# Reading an antibody interface on a TonB C-terminal domain

The surface this antibody Fv covers is a set of strands and a neighbouring N-terminal stretch on a TonB C-terminal domain-containing protein from Tenacibaculum piscium. All structures and binding outcomes here come from computation, not measurement.

Target sequence: MKIIVSFAQVDEVPSFPSKQENADAFDDFNEKMTDHIDANLIYPSDATIHKLKGIVAVNFIIDINGDIKSIKASCENSAILEEESIRIITLLPKFIPGKHNGNKVNVFYSFQMDFH

Starting design: VH: EVQLQESGPSLVKPSQTLSLTCSVTGDSITSGFSSWIRKFPGNKLEYMGYITDEDFLAYHPSLKSRISITRDTSKNQHYLQLSSVTTEDTATYYCANFPFEYWGEGTLVTVSA VL: DIVLTQSPATLSVTPGDSVSLSCRASQSVSSFLHWYQQKSHESPRLLIKYASTRASGIPSRFSGSGSGTDFTLSINSVETEDFGMYFCQQDYTNLITFGGGTKLEIK

A model of the two together, with the target as the first chain:
């Protein structure tokens, strides 16, 4: 059964494979997510798109294998920004999965991606 | 235009299983997460659960032992089963897409002996 | 579980008044907070998504604000069709929750 638990409520959050041993798990994940977005954000090559700005609400699931599933992206102004958000998420590495009650679990994660 | 419609019995006896179908037209159920919500007498809304486009499940903790949400993409339908019902399960049942922009019309289900 | 507390429970007004409805979350939901209207014998209608974005077809007299734990739905110059129930809802977590509702009724 593919039951999910939210990132804020799971006993052990998922982590990037590059996580440092002594780093706070929440802070390390959020910092590396920000770094990933910064490294991979490319405004689409259409010249009119270079002026597109917006906040995209993103959620996805990190499954028991550390793989990303069920990506949703929502932006008021642009399907183009939604598609770019999904592309950036698909470039994430395979995670170390989260654990709840000592077992690997599927974890729901949500955040906002800012295209400024 | 996306439309959702609930179907199933309006009266269920205690201890039975409530089974409802949500039929969706105008878009694919894979474009969102398929959800069930209910409204109790007294205007209280309760999220019951959803199933994602890859069959991941989120259930309300109080329902986790009794609820099953499934889907059939070839029929563009999703389904609710709630087992071992009591009179406290009397409510109007809605299907909706997640995020909840489109809702069905709702179907009143009464649990009574 | 994230509890959403709506206040007031009932708000009695005259058409033309401007009102504010409150939703407070027990922990941060970022901007993953949405507002719905439900009139008698109707399905809920999405008004505001992601704290402040009006849904398609929603009149400009409706607006939303806030982030984190404190959110407000504002209705400028209430019209007779606006009376009914208003709910907030969060989807920041997989356990989606609704507020208890505010009833907007004619004075």
């Amino acid at each position: 059964m593919k039951i999910i638990v939210s990132f804020a409520q799971v006993d052990e959050v998922p982590s990037f494979p590059s996580k440092q041993e002594n780093a706070d798990a929440f802070d390390d994940f959020n910092e590396k997510m920000t770094d990933h977005i910064d490294a991979n954000l490319i405004y689409p090559s259409d010249a009119t798109i270079h002026k597109l700005k917006g906040i995209v609400a993103v959620n996805f699931i990190i499954d028991i294998n550390g793989d990303i599933k069920s990506i949703k992206a929502s932006c008021e102004n642009s399907a183009i920004l939604e598609e770019e958000s999904i592309r950036i998420i698909t470039l994430l590495p395979k995670f170390i999965p989260g654990k709840h009650n000592g077992n690997k679990v599927n974890v729901f994660y949500s955040f906002q991606m800012d295209f400024h | 235009e996306v439309q959702l419609q609930e179907s199933g019995p309006s009266l269920v006896k205690p201890s039975q299983t409530l089974s409802l179908t949500c039929s969706v037209t105008g878009d694919s159920i894979t474009s969102g997460f398929s959800s069930w919500i209910r409204k109790f007498p007294g205007n209280k809304l309760e999220y019951m659960g959803y199933i994602t486009d890859e069959d991941f499940l989120a259930y309300h903790p109080s329902l986790k032992s009794r609820i099953s949400i499934t889907r059939d993409t070839s029929k563009n339908q999703h389904y609710l089963q709630l087992s071992s019902v009591t009179t406290e399960d009397t409510a109007t049942y809605y299907c909706a897409n997640f995020p909840f922009e489109y809702w069905g019309e709702g179907t009143l289900v009464t649990v009574s002996a | 579980d994230i509890v959403l507390t709506q206040s007031p429970a009932t708000l009695s007004v005259t058409p033309g008044d401007s009102v504010s409805l409150s939703c407070r979350a027990s922990q941060s939901v970022s901007s993953f907070l949405h507002w719905y209207q439900q009139k008698s014998h109707e399905s809920p209608r999405l008004l505001i998504k992601y704290a402040s974005t009006r849904a398609s077809g929603i009149p400009s007299r409706f607006s939303g604000s806030g982030s984190g734990t404190d959110f407000t739905l504002s209705i400028n110059s209430v019209e007779t069709e606006d009376f009914g129930m208003y709910f907030c809802q969060q989807d920041y977590t997989n356990l989606i929750t609704f507020g208890g509702g505010t009833k907007l009724e004619i004075k």

Numbering runs sequentially along each chain. Antibody residues are marked heavy or light, and unmarked residues belong to the target. The heavy chain lies against M1 to I4 and K69 to K72, while the light chain covers S6, A57, S74, E76 and S110 to Q112. Each trial mutates the reference, the best design so far.

## Light S30T

Light S30, in CDR-L1, only grazes Q112. Would light S30T be a step backward?

No, the prediction is more like standing still, and the reference stays. Threonine makes no lasting target contact, but there was probably little to lose.

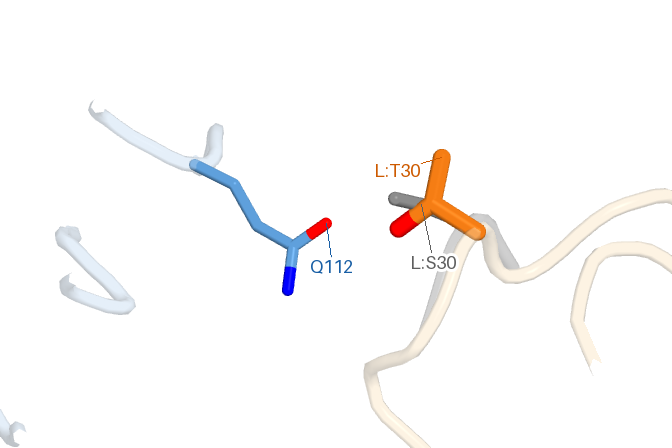
Light S30T near Q112, with the old side chain gray, the new one orange and target residues blue. Throughout, dashed lines are the polar contacts of just the one model drawn; the discussion ignores those that don't recur across predictions.

## Heavy G32N + F33W

In CDR-H1, heavy G32 brushes K72, and heavy F33 rests against S70 and K72. Should you prioritize heavy G32N + F33W when choosing binders to make?

Yes, predicted binding rises, and both mutations enter the reference. Heavy N32 has no stable contact, whereas heavy W33 keeps the old partners and reaches F108. Heavy F98 also settles against K72, though heavy E54 loses a hydrogen bond to S70. The larger ring plausibly fills the space better, but the pairing leaves the credit unassigned.

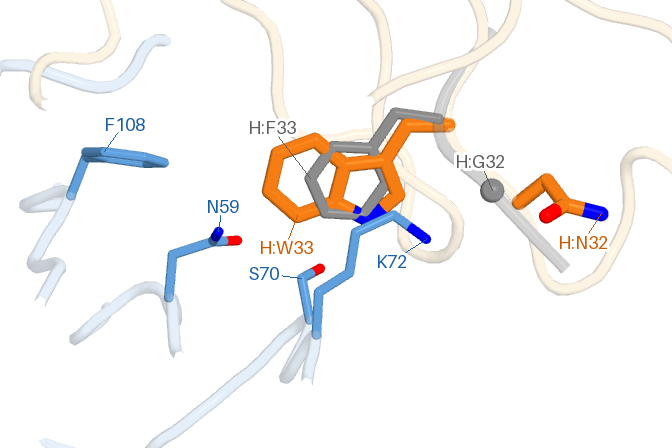
Heavy G32N + F33W with target N59, S70, K72 and F108.

## Light Y92F

Light Y92, in CDR-L3, lies against S110 and hydrogen-bonds to it through its backbone. If the light Y92F variant were made, would it lose grip?

No, its modelled grip stays about the same, so the reference holds. Phenylalanine preserves both interactions, suggesting that the hydroxyl is dispensable.

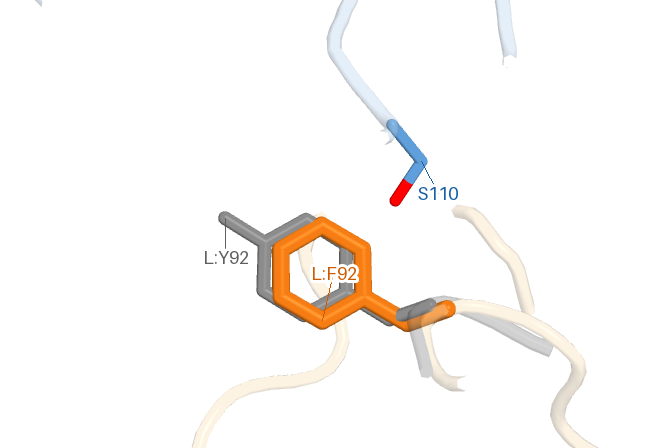
Light Y92F beside target S110.

## Heavy D55G + L57I

In CDR-H2, heavy D55 skims K2. Heavy L57 touches I3 and pairs backbone to backbone with K2 and I4. How would you characterise the outcome of heavy D55G + L57I?

Predicted binding is impaired, and the pair is dropped. Both positions keep their contacts, but heavy A58 slips from I4, light T93 from S6 and light N94 from V5. A flexible glycine or a beta-branched isoleucine may subtly change how the N-terminal stretch sits.

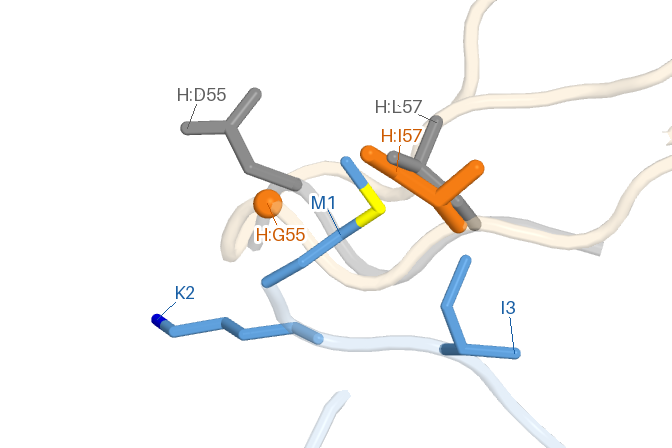
Heavy D55G + L57I with target M1, K2 and I3.

## Light S30E + S31N

Both light serines make only glancing contact with Q112. Would light S30E + S31N set the binder back?

No, computed binding stays roughly level, and the reference is kept. Both new side chains lean on Q112, and light E30 hydrogen-bonds to its backbone. Polar contacts at an edge may merely replace bonds to water.

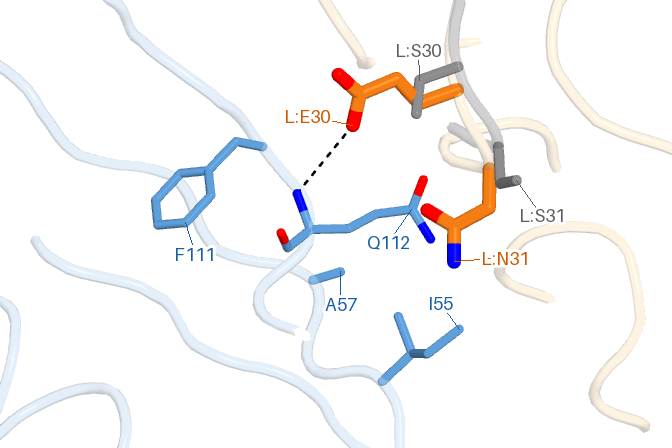
Light S30E + S31N with target I55, A57, F111 and Q112.

## Heavy F56G

Heavy F56, in CDR-H2, nestles among K2, I4, I61, D63, K69 and N106. Does heavy F56G deserve priority?

No, predicted binding falls, so phenylalanine stays. Glycine only brushes I4. Heavy W33 picks up I61, but heavy T52 loses its hydrogen bond to S70, and heavy L57 and A58 lose their packing with I3 and I4. The ring probably anchors the loop among the isoleucines and the nonpolar stems of the lysines.

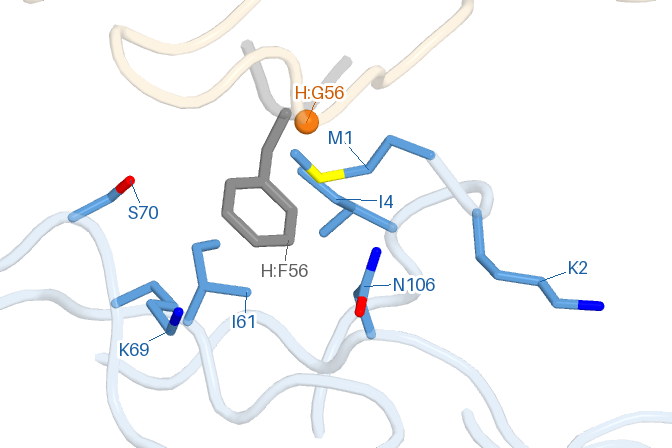
Heavy F56G with target M1, K2, I4, I61, K69, S70 and N106.

## Heavy F100L + light S31N

Heavy F100, in CDR-H3, has no consistent target contact, and light S31 grazes Q112. Would heavy F100L + light S31N loosen the grip?

No, the expected grip is about the same, and the reference stands. Leucine also stays clear of the target. Light N31 touches and hydrogen-bonds to Q112, while heavy F98 loses its packing with K72. Again, extra contact with Q112 brings no evident gain.

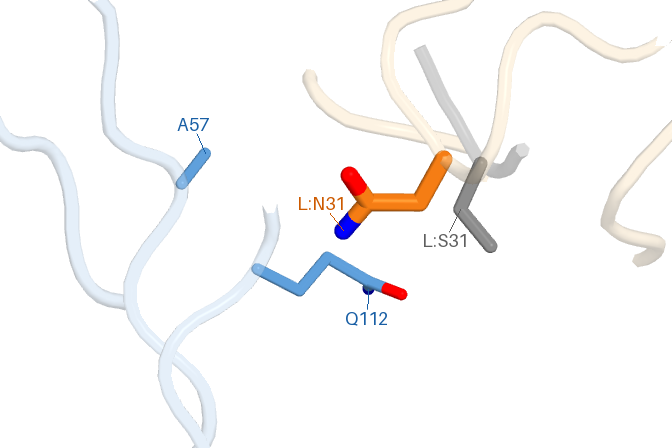
Light S31N with target A57 and Q112.

## Light F32M

Light F32, in CDR-L1, covers A57, S110, F111 and Q112. What does light F32M do to binding?

It impairs predicted binding and is set aside. Methionine retains only F111, and light Y92 loses both its packing and its hydrogen bond with S110. A new bond from heavy N32 to K72 does not compensate. A flat, rigid ring seems to suit this strand surface better than a flexible chain.

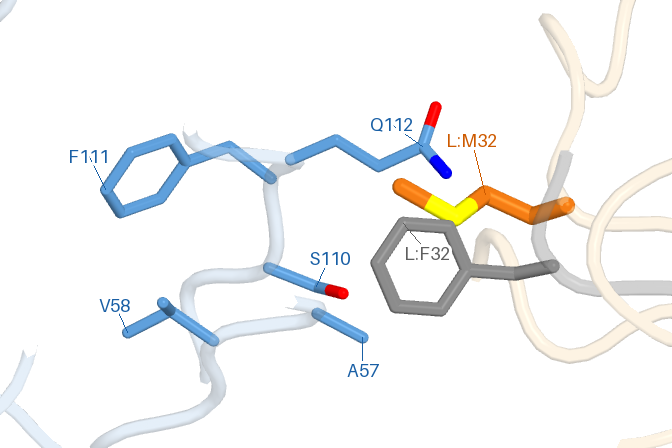
Light F32M with target A57, V58, S110, F111 and Q112.

## Heavy D55E + light Y50L

Heavy D55 skims K2, while light Y50, in CDR-L2, spans A57 and S74. Would heavy D55E + light Y50L be a step backward?

Yes, modelled binding worsens, and neither is kept. Glutamate still only skims K2. Leucine holds A57 but loses S74, and the design falls behind despite a new salt bridge from light K49 to E76. The shorter reach may matter, though either mutation could be responsible.

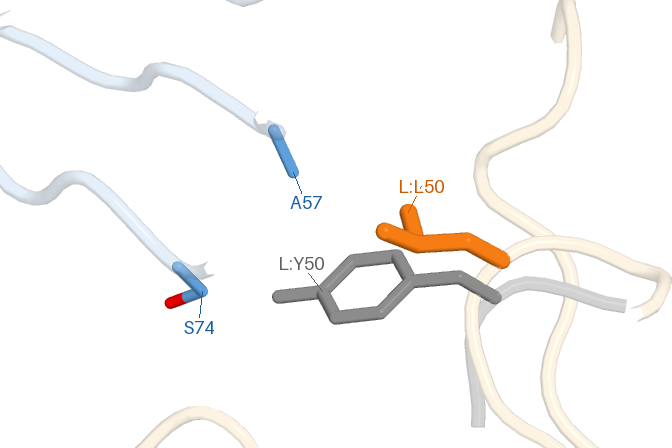
Light Y50L with target A57 and S74.

## Heavy N32K + light Y50F

Heavy N32 has no lasting target contact, and light Y50 rests on A57 and S74. Should heavy N32K + light Y50F move up your list?

No, move it down; predicted binding falls, and the reference stays. Lysine stays off the target and phenylalanine keeps both partners, so the contacts do not explain the loss. The missing hydroxyl or a positive charge near K72 might contribute.

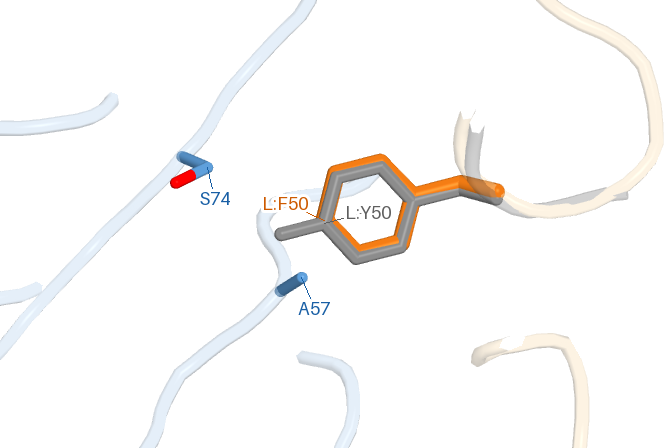
Light Y50F with target A57 and S74.

## Light N94D

Light N94, in CDR-L3, touches I4, V5, S6 and F108, hydrogen-bonding to S6 and to the backbones of I4 and S6. Would the light N94D variant lose grip?

No, its computed grip is little changed, and the reference remains. Aspartate gives up V5 and the bond to I4, and light T93 leaves S6. Yet the similarly shaped side chain still bonds to S6 and touches I4 and F108, which apparently suffices.

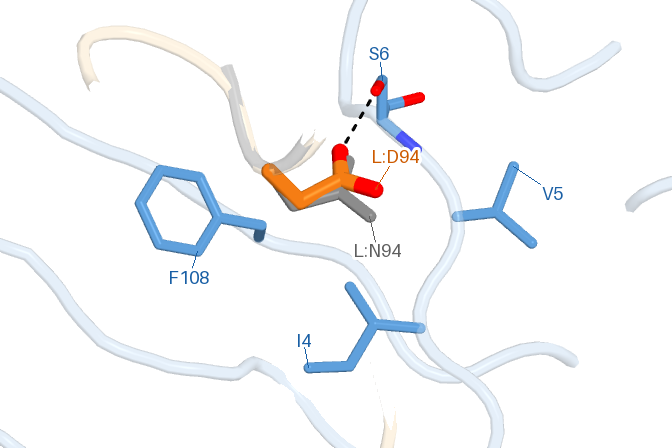
Light N94D with target I4, V5, S6 and F108.

## Heavy A58Y

Heavy A58, in CDR-H2, sits against I4. How would you describe binding after heavy A58Y?

It is predicted to be impaired, so the mutation is discarded. Despite its size, tyrosine hardly reaches I4, and heavy L57 loses its packing with I3. A bulky ring probably fits poorly so near the paired backbones.

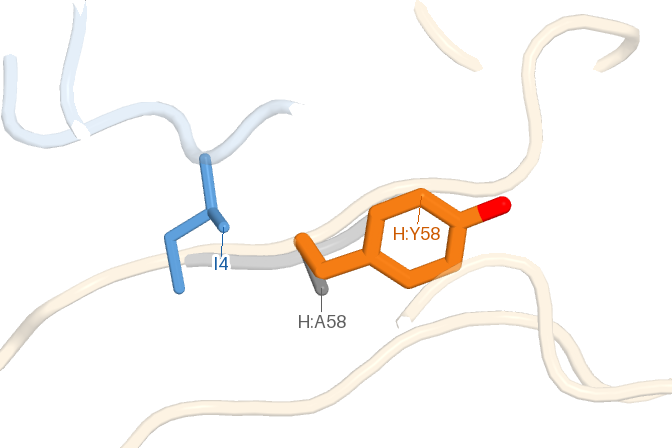
Heavy A58Y beside target I4.

## Heavy Y59E + light Y92L

Heavy Y59, in CDR-H2, leans on I3, and light Y92 touches and bonds to S110. Would heavy Y59E + light Y92L cost the binder ground?

Yes, expected binding worsens, and the reference is retained. Leucine keeps the S110 interactions, while glutamate nearly loses I3. A charged group is a poor partner for isoleucine, making it the likelier cause, though the pair cannot prove that.

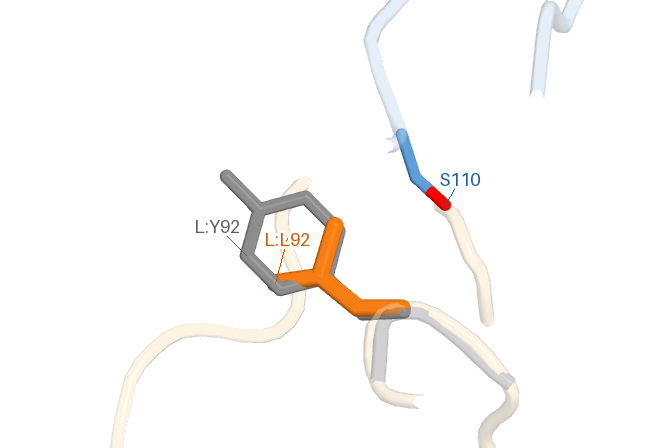
Light Y92L beside target S110.

## Heavy Y59F + light S31T

Heavy Y59 lies against I3, and light S31 brushes Q112. Is heavy Y59F + light S31T worth prioritizing?

There is no particular reason; predicted binding is about unchanged, as is the choice of reference. Phenylalanine keeps I3, suggesting that the ring matters more than the hydroxyl. Threonine touches and hydrogen-bonds to Q112 without visible benefit.

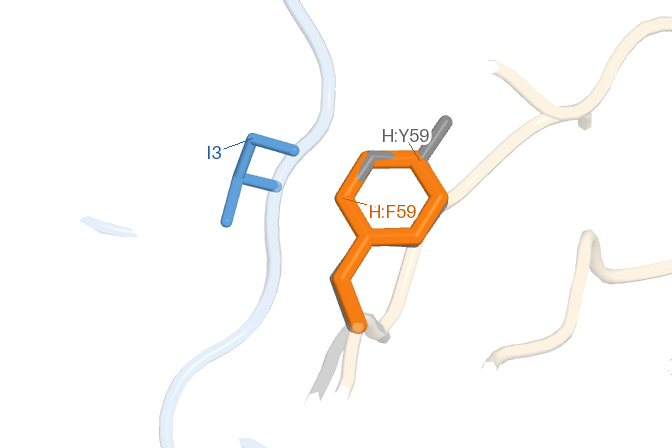
Heavy Y59F beside target I3.

## Heavy W33L + light T53P

Heavy W33 contacts S70, K72 and F108, while light T53, in CDR-L2, touches E76. Would heavy W33L + light T53P weaken the hold?

Yes, the modelled grip loosens, and the pair is left behind. Proline keeps E76, but leucine only grazes K72. Heavy F98 also loses its packing there, although heavy E54 regains its bond to S70. This fits a need for a broad ring at heavy 33, but proline may share the blame.

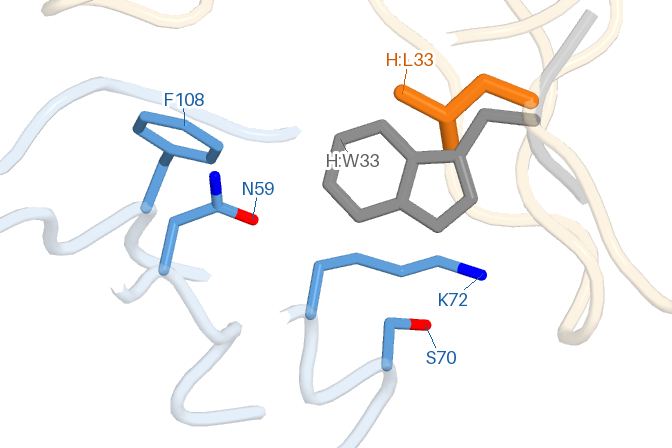
Heavy W33L with target N59, S70, K72 and F108.

## Heavy A58S

Heavy A58 puts its methyl side chain beside I4. What outcome would you expect from heavy A58S?

Predicted binding improves, and serine joins the reference. It still touches I4, while heavy F98 loses packing with K72 and light N94 with V5 and S6. The contacts do not explain the gain. Serine is small enough to fit, and its hydroxyl may help settle the local structure.

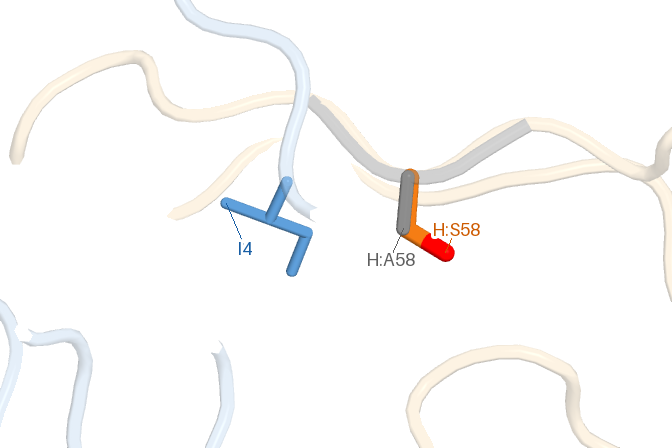
Heavy A58S beside target I4.

## Heavy Y59W + light Y50R

Heavy Y59 rests on I3, and light Y50 on A57 and S74. Would heavy Y59W + light Y50R be a step backward?

No, the prediction is closer to a step sideways, and the reference holds. Tryptophan keeps I3, while arginine keeps both partners and hydrogen-bonds to S74. A long side chain with a polar tip may suit light 50, though each substitution there came with another mutation.

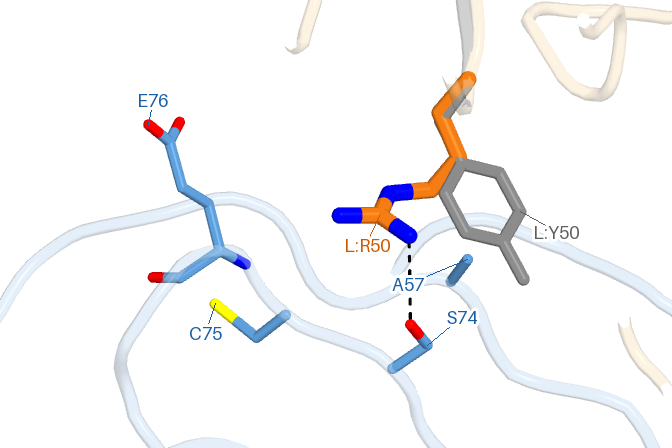
Light Y50R with target A57, S74, C75 and E76.

## Heavy D53A + light Y92W

Heavy D53, in CDR-H2, hydrogen-bonds to S70, and light Y92 engages S110. Should heavy D53A + light Y92W be a priority?

Not especially; computed binding is about the same, and neither is adopted. Alanine loses S70, but heavy E54 gains a bond to it, perhaps as a substitute. Tryptophan keeps S110 and adds F111, while light F32 releases Q112 and light S30 bonds to it. These exchanges may roughly cancel.

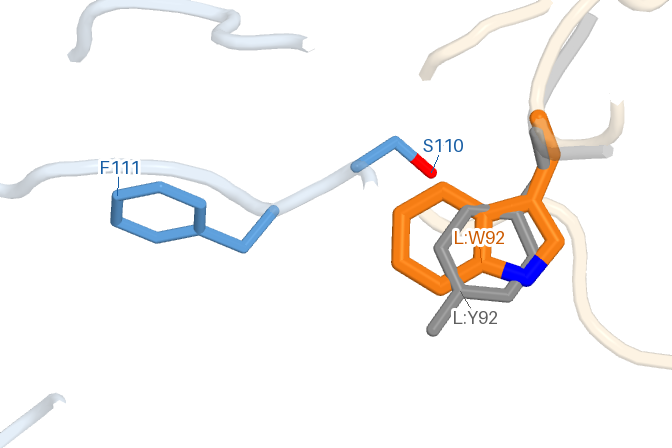
Light Y92W with target S110 and F111.

## What this target wants

The best design carries heavy G32N + F33W + A58S. It is predicted to bind far better than the start, with a confidently modelled interface.

Final design: VH: EVQLQESGPSLVKPSQTLSLTCSVTGDSITSNWSSWIRKFPGNKLEYMGYITDEDFLSYHPSLKSRISITRDTSKNQHYLQLSSVTTEDTATYYCANFPFEYWGEGTLVTVSA VL: DIVLTQSPATLSVTPGDSVSLSCRASQSVSSFLHWYQQKSHESPRLLIKYASTRASGIPSRFSGSGSGTDFTLSINSVETEDFGMYFCQQDYTNLITFGGGTKLEIK

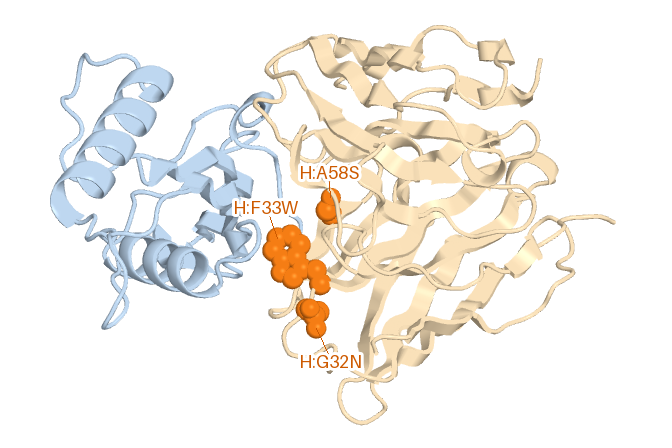
The whole final complex, with the target pale blue, the binder pale orange and side chains that differ from the start as orange spheres.

The predictions favor aromatic anchors: heavy F56 among I4, I61 and the lysines, and light F32 across A57 and S110 to Q112. With less certainty, because the mutations were paired, they favor tryptophan at heavy 33, a ring at heavy 59 against I3, and a long, polar-tipped residue at light 50. Heavy 58 does best with small, polar serine.

The best model also retains backbone bonds from heavy L57 to K2 and I4 and from light Y92 to S110, along with polar links from heavy T52 to S70 and light N94 to S6. Light 92 tolerates other aromatics, and light 94 accepts aspartate.

Extra contacts with Q112 bring no predicted reward. The models argue against stripping the anchoring rings or crowding heavy 58, and suggest caution with glutamate opposite I3 and with changes around heavy 55 and 57.